# Fitting a nanobody to ubiquitin-related modifier 1

How does a binder grip a surface that mixes charged loops, exposed hydrophobic side chains and a glycine-rich tail? Charged groups are costly to pull out of water, hydrophobic ones need a close fit, and glycine offers only backbone. That is the problem facing a 119-residue nanobody at this site on the ubiquitin-related modifier 1 homolog from Heterotrichida.

Target sequence: MIQVFVDFSGGLEDLFGRQKELQLNIEEMSLRQLVFHLKDKHLQMKPELFVTGDGLRPGIIVLVNDTDWELIGKDLYQVQGQDRISFISTLHGG

Starting nanobody: QVKLQESGGGLVQPGGSLRLSCASSVPISSFVYMGWYRQAPGKQRELVAGINSRGRAGYADSVKGRFTISRDDAKNTVFLQMNSLTTEDTAVYYCNALLRVGDSYYEYWGQGTQVTVSS

In silico complex, binder last:
């Protein structure tokens, strides 16, 4: 079991019962597996706004310890203990 | 209000180097994350490199070992040093930044700078 911290921003927290942060104790898993773990165990409404098709809804930014997941293996990144994973729906500035 | 301005693009021969700059109108310490994307004709925009507020950098596999992202908070500027360029690196390069304001994240983009690698 590893401990990780997951947070949600930009309205995504509404899908999770208005929780901005979850502290999870999970088995070793990939980020893809974590996305579906969150969908299956923690998501409370409107699953199509979090996952579509076979993965995370396009347009959600995923940071692992403030690094974009696309730079560290995306779906295949192996989650580490004490990781902070942020799921963010953004607004365009300016 | 927030403006990002890229510079340093141009024409270079294969094997050459360029350094791109992204100047911010606000302190770059305000951004959670800054990154460089590129878009070649007929292709989707792709993330090339990123750097977080703590200075941790990451790179796409296609540029690892050749490109280096860095930041200079005193100059409000992020740089992309591009070495050993190939024709596959030809693209418009865009600077991107992510700003957190309260519970919201705002994404900002520069206008882009053209990099052309041609013999």
């Amino acid at each position: 079991m590893i401990q990780v911290f997951v947070d949600f921003s930009g309205g995504l927290e509404d899908l999770f019962g208005r929780q901005k942060e979850l502290q999870l104790n999970i088995e070793e898993m990939s980020l893809r597996q974590l996305v579906f773990h969150l969908k299956d165990k923690h998501l409370q409404m409107k699953p199509e706004l979090f996952v579509t098709g076979d993965g995370l809804r396009p347009g959600i930014i995923v940071l692992v310890n403030d690094t974009d997941w696309e730079l560290i293996g995306k779906d295949l990144y192996q989650v580490q203990g004490q990781d902070r994973i942020s799921f963010i729906s953004t607004l365009h500035g300016g | 209000q927030v403006k990002l301005q890229e510079s340093g693009g141009g024409l270079v021969q294969p094997g050459g180097s360029l350094r791109l700059s992204c100047a911010s109108s606000v302190p770059i310490s305000s951004f959670v994350y800054m990154g460089w994307y590129r878009q070649a004709p007929g292709k989707q925009r792709e993330l090339v490199a990123g750097i977080n507020s703590r200075g941790r950098a990451g790179y796409a596999d296609s540029v690892k070992g050749r490109f280096t992202i860095s930041r200079d908070d005193a100059k409000n500027t992020v740089f992309l040093q591009m070495n050993s360029l190939t024709t596959e690196d030809t693209a418009v390069y865009y600077c991107n930044a992510l700003l957190r304001v309260g519970d919201s994240y705002y994404e900002y983009w520069g206008q882009g700078t053209q990099v052309t690698v041609s013999s």

Each effect reported here is computed from a predicted structure, and nothing is measured. Every step mutates the current lead, the best design up to that point. Numbering runs sequentially along each chain and follows no antibody scheme. Target residues are always labelled as such; all others belong to the nanobody, whose binding loops are CDR1, CDR2 and CDR3.

## CDR2 and the middle of CDR3

The first step is G50R in CDR2, which the prediction places level with the starting design. Glycine only grazes target L71, whereas arginine reaches target D68 and forms a salt bridge. Its neighbours adjust: Y33 trades target D68 for target I61, N52 loses target D66, and L47 and L98 gain contacts. The gains and losses may cancel, and the mutation is not kept.

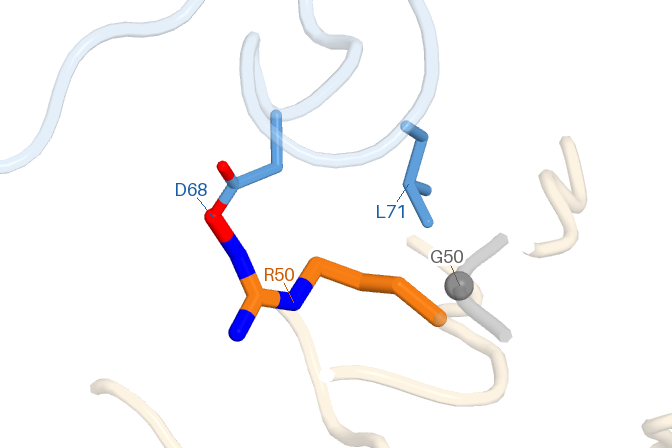
G50R near target D68 and L71, with the old side chain in gray, the new one in orange and target residues in blue. Only one of the repeated predictions is pictured each time, with dashes for its possible hydrogen bonds; the description keeps to bonds found in a majority of the models.

Next come Y59F and S104Y, which are predicted to leave the nanobody binding about as tightly. Position 59 skims target L71 with either ring. Y104 rests against target L91, which serine hardly reaches, but this extra contact brings no evident benefit to the pair. The starting design remains the current lead.

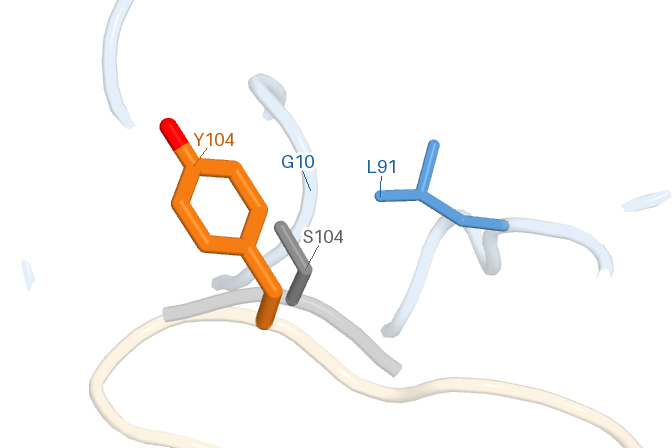
S104Y beside target G10 and L91.

For the variant with R56V and S104E, predicted binding improves. R56 has no lasting partner, and valine there just brushes target T67. E104 lies against target L91 and hydrogen-bonds to the backbone of target G10, although it also nears the negative charge of target E13. The new bond may outweigh that repulsion, but either mutation could be responsible. Both enter the current lead.

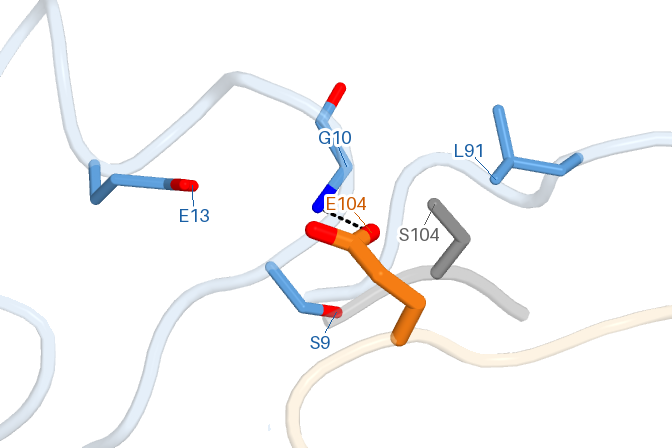
S104E among target S9, G10, E13 and L91.

## CDR3 along the target's tail

With Y105R, the modelled interaction is essentially undisturbed. Tyrosine covers target S9 and I88 while its backbone hydrogen-bonds to that of target L91. Arginine keeps the contact with target I88 and swaps the others for a salt bridge to target D7 and a hydrogen bond to target S86. This looks like an even trade, and Y105 stays.

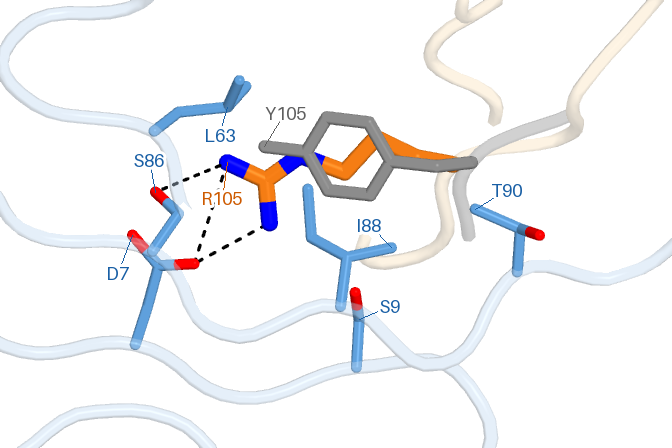
Y105R with target D7, S9, S86 and I88.

The variant carrying G58A and E107L is expected to bind about as tightly as the current lead. Alanine's methyl group settles against target L71, which glycine scarcely meets. Leucine, however, gives up E107's hydrogen bond to target T90 and its backbone bonds to target L91 and G93, and E104 slips off target L91. A gain in one loop could be masking a loss in the other. The pair is set aside.

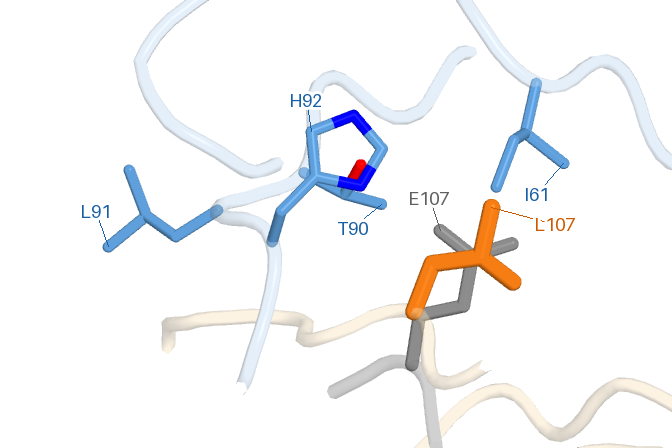
E107L near target I61, T90, L91 and H92.

The prediction for Y105Q with Y106K puts it far below the current lead. The two tyrosines lie against target S9, I88, L91 and G93, and without them the nanobody cannot be placed reliably, so there are no new contacts to interpret. Losing adjacent aromatic rings plausibly removes support for this stretch of CDR3. Both tyrosines stay.

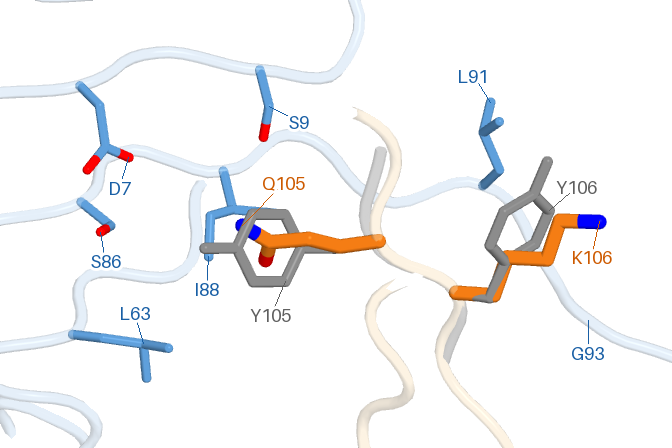
Y105Q and Y106K, laid onto the earlier design's pose, with target S9, I88, L91 and G93.

## CDR1 and CDR2 at the acidic loop

Y33R, in CDR1, is predicted to leave the nanobody binding far more tightly. Tyrosine touches target T67, D68 and L71 but offers the aspartate no countercharge. Arginine lies along target D68 and forms a salt bridge with it, which probably explains the gain. G50R reaches the same aspartate without benefit, so the position supplying the charge appears to matter. R33 joins the current lead.

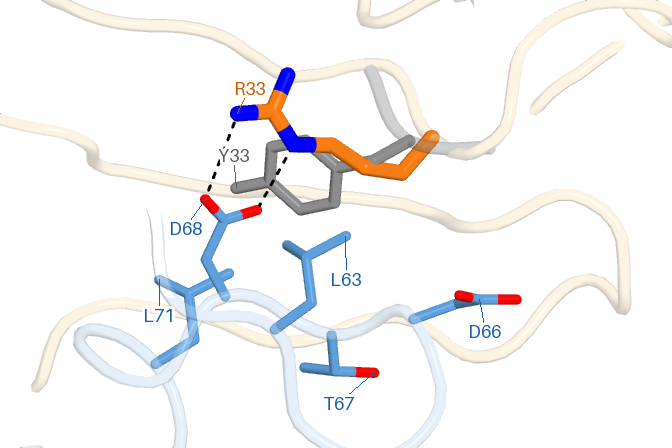
Y33R facing target D66, T67, D68 and L71.

For the G50A and N52R variant, computed binding deteriorates. A50 makes only glancing contact with target D68 and L71. R52 keeps asparagine's contact with target D66, adds a salt bridge to it, and hydrogen-bonds to the backbone of target N65 and D66. Elsewhere, V32 loses target D66, and R54 and E104 lose their hydrogen bonds to target N65 and G10, respectively. The arginine may displace useful neighbours, though alanine could share the blame. Neither is kept.

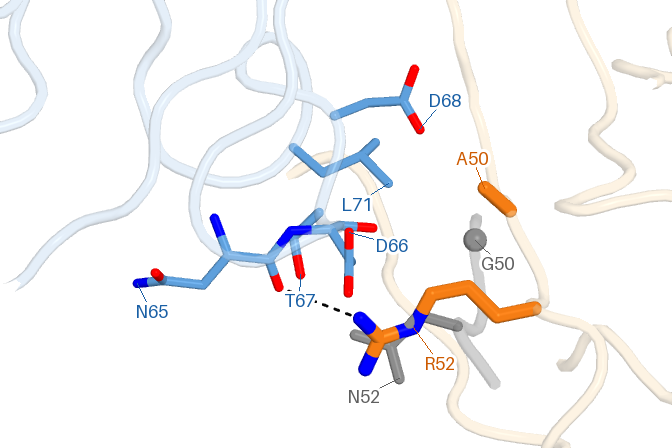
N52R and G50A beside target N65, D66, D68 and L71.

With G58A and the CDR3 mutation V101I, the predicted interaction is reinforced. A58 again turns a marginal contact with target L71 into hydrophobic packing, while position 101 has no consistent partner before or after. The added methyl is the visible explanation, but an indirect effect of isoleucine on CDR3 cannot be excluded. Both are carried forward.

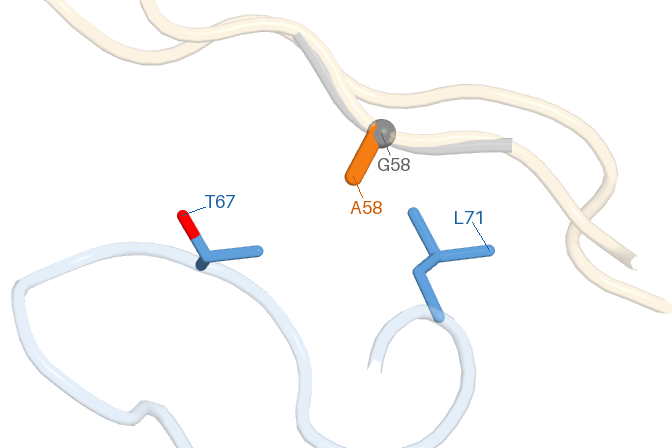
G58A next to target T67 and L71.

The R33G variant is expected to bind far less tightly than the current lead. Glycine loses both the packing and the salt bridge with target D68, and supplies nothing in their place. E104 no longer sits near target E13, but any relief from repulsion seems too small to compensate. This single mutation supports a major role for R33, which stays.

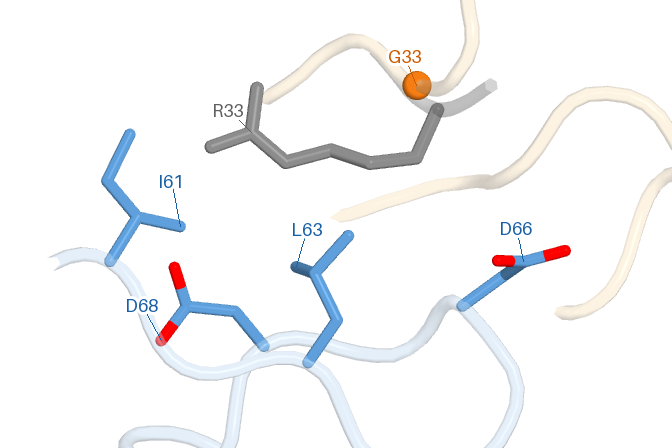
R33G with target I61, L63, D66 and D68.

## Across the strands, loop and tail

The prediction places Y105S level with the current lead. Serine loses the ring's packing but retains the backbone bond to target L91 and hydrogen-bonds to target S9. Meanwhile R100 gains a salt bridge to target D7 and hydrogen bonds to target S9 and S86, and E104 is no longer close to target E13. These adjustments may make up for the missing ring. The current lead keeps its tyrosine.

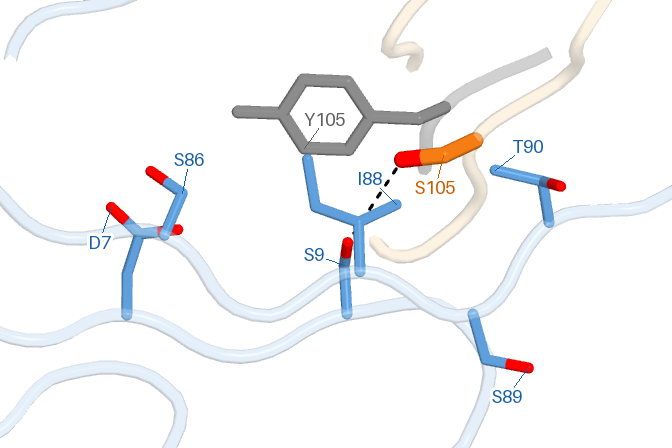
Y105S near target D7, S9, S86 and I88.

Together, R33Y and A58R are predicted to leave the nanobody binding far less tightly. Tyrosine still touches target D68 but cannot form the salt bridge. R58 spreads over target T67 as well as L71, and R54 loses its hydrogen bond to target N65. Given the earlier results at position 33, removing that arginine is the likely main cost, although the effect of R58 is not separable. Both mutations are dropped.

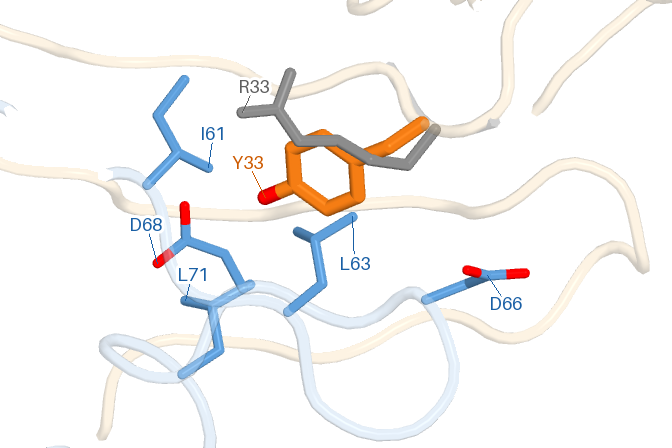
R33Y facing target D66, D68 and L71.

For the variant with Y59T and E107D, predicted binding persists about unchanged. Threonine, like tyrosine, only skims target L71. Aspartate preserves the contact with target T90 and the backbone bonds to target L91 and G93, and adds a hydrogen bond to target H92. A shorter acid apparently serves as well when the backbone pairing survives. The current lead stands.

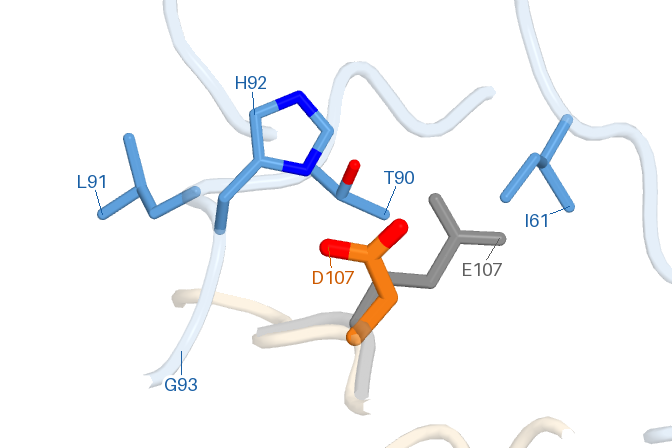
E107D alongside target T90, L91, H92 and G93.

With L98N and Y108F, the modelled interaction is severely undermined. In the current lead, L98 sits lightly over target I61, L63, I88 and T90, and Y108 meets target G93. The variant has no trustworthy bound arrangement to compare. A polar amide may suit that largely hydrophobic patch poorly, or the tyrosine hydroxyl may matter; the pair cannot tell us which. Neither is adopted.

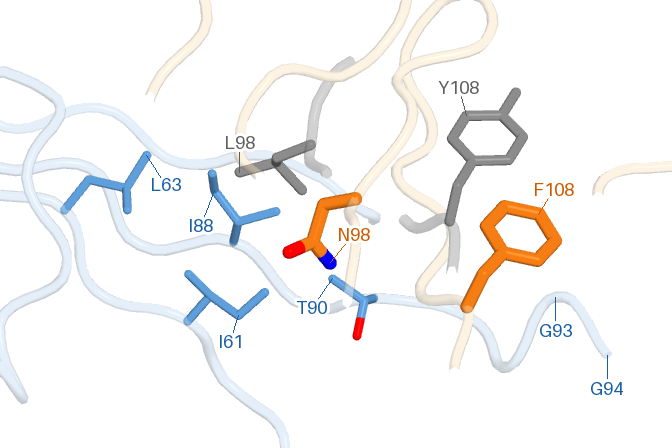
L98N and Y108F with target I61, L63, I88, T90 and G93.

The variant with Y59F alone is expected to bind about as tightly as the current lead. Removing the hydroxyl leaves the same faint contact with target L71, consistent with a position on the rim of the interface. Y59 is retained.

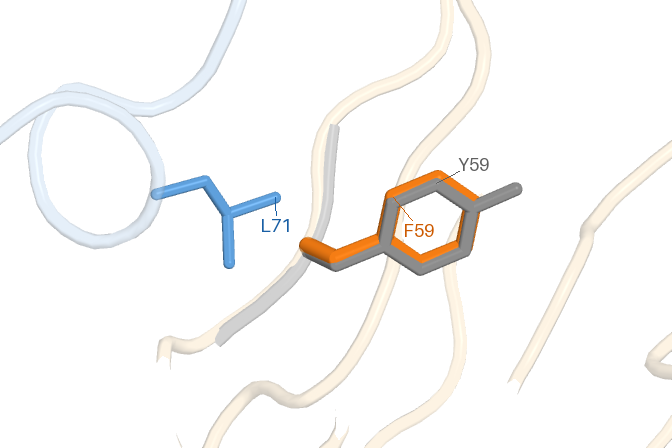
Y59F beside target L71.

Combining R33L and N52V puts the design far below the current lead in predicted binding. These hydrophobic side chains cannot reproduce R33's salt bridge to target D68 or N52's hydrogen bond to the backbone of target N65. The variant's placement is too uncertain to read, but a mismatch with this polar, acidic loop is a reasonable inference. Both mutations are discarded.

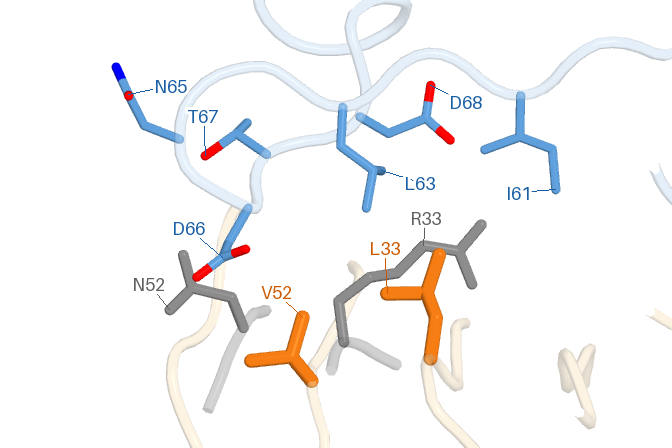
R33L and N52V near target N65, D66, T67 and D68.

L98Y with Y105D is predicted to leave the nanobody binding far less tightly. No dependable complex emerges, so contacts cannot explain the result. Tyrosine may be too bulky where L98 approaches the target's strands. Aspartate removes the ring covering target S9 and I88 and may be repelled by target D7, a problem that neither arginine nor serine at 105 would face. The current lead is unchanged.

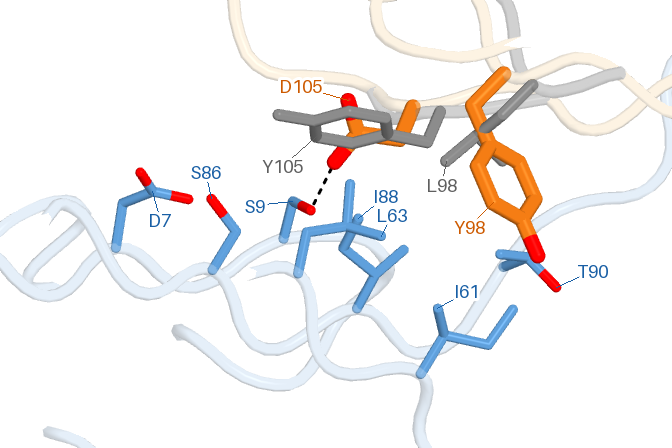
Y105D and L98Y with target D7, S9, I61, L63 and I88.

## What this target wants from a binder

The best design overall carries Y33R, R56V, G58A, V101I and S104E. Its predicted binding is far better than that of the starting nanobody, and its interface is modelled with confidence.

Final sequence: QVKLQESGGGLVQPGGSLRLSCASSVPISSFVRMGWYRQAPGKQRELVAGINSRGVAAYADSVKGRFTISRDDAKNTVFLQMNSLTTEDTAVYYCNALLRIGDEYYEYWGQGTQVTVSS

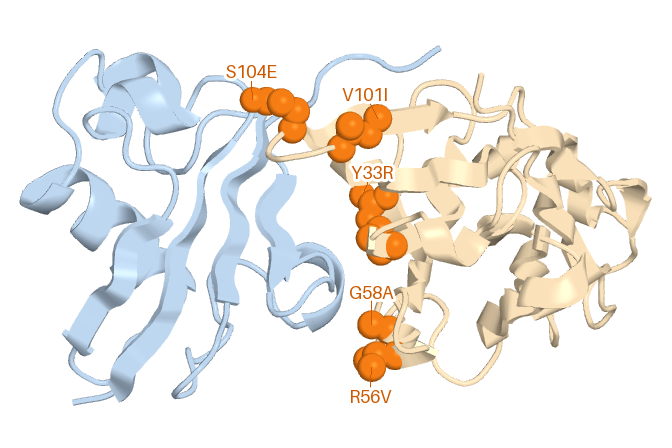
The whole final complex, with the target in pale blue, the nanobody in pale orange and side chains that differ from the start as orange spheres.

Above all, the predictions favor arginine at position 33, paired with target D68. Around it, V32, N52 and R54 engage target D66, with the latter two also hydrogen-bonding to the backbone of target N65. Positive charge needs careful placement, since variants adding arginine at 50, 52 or 58 bring no gain. Target L71 is met by the nonpolar side chains of L47 and A58, although alanine's benefit is seen only alongside V101I.

Along the target's tail, the predictions favor a CDR3 that pairs backbone to backbone through positions 105 and 107, with Y106 and Y108 resting against target L91 and G93. Position 105 accepts tyrosine, arginine or serine, and 107 appears content with either acid. Nearby, D103 pairs with target K20, and E104, introduced together with V56, reaches the backbone of target G10. Position 59 in CDR2 seems to matter little.

The clearest thing to avoid is losing R33. The predictions also warn against replacing Y105 and Y106 together, and against the pairs L98N with Y108F and L98Y with Y105D. Those results do not single out one mutation, but they make leucine at 98 and the CDR3 tyrosines the prudent choices.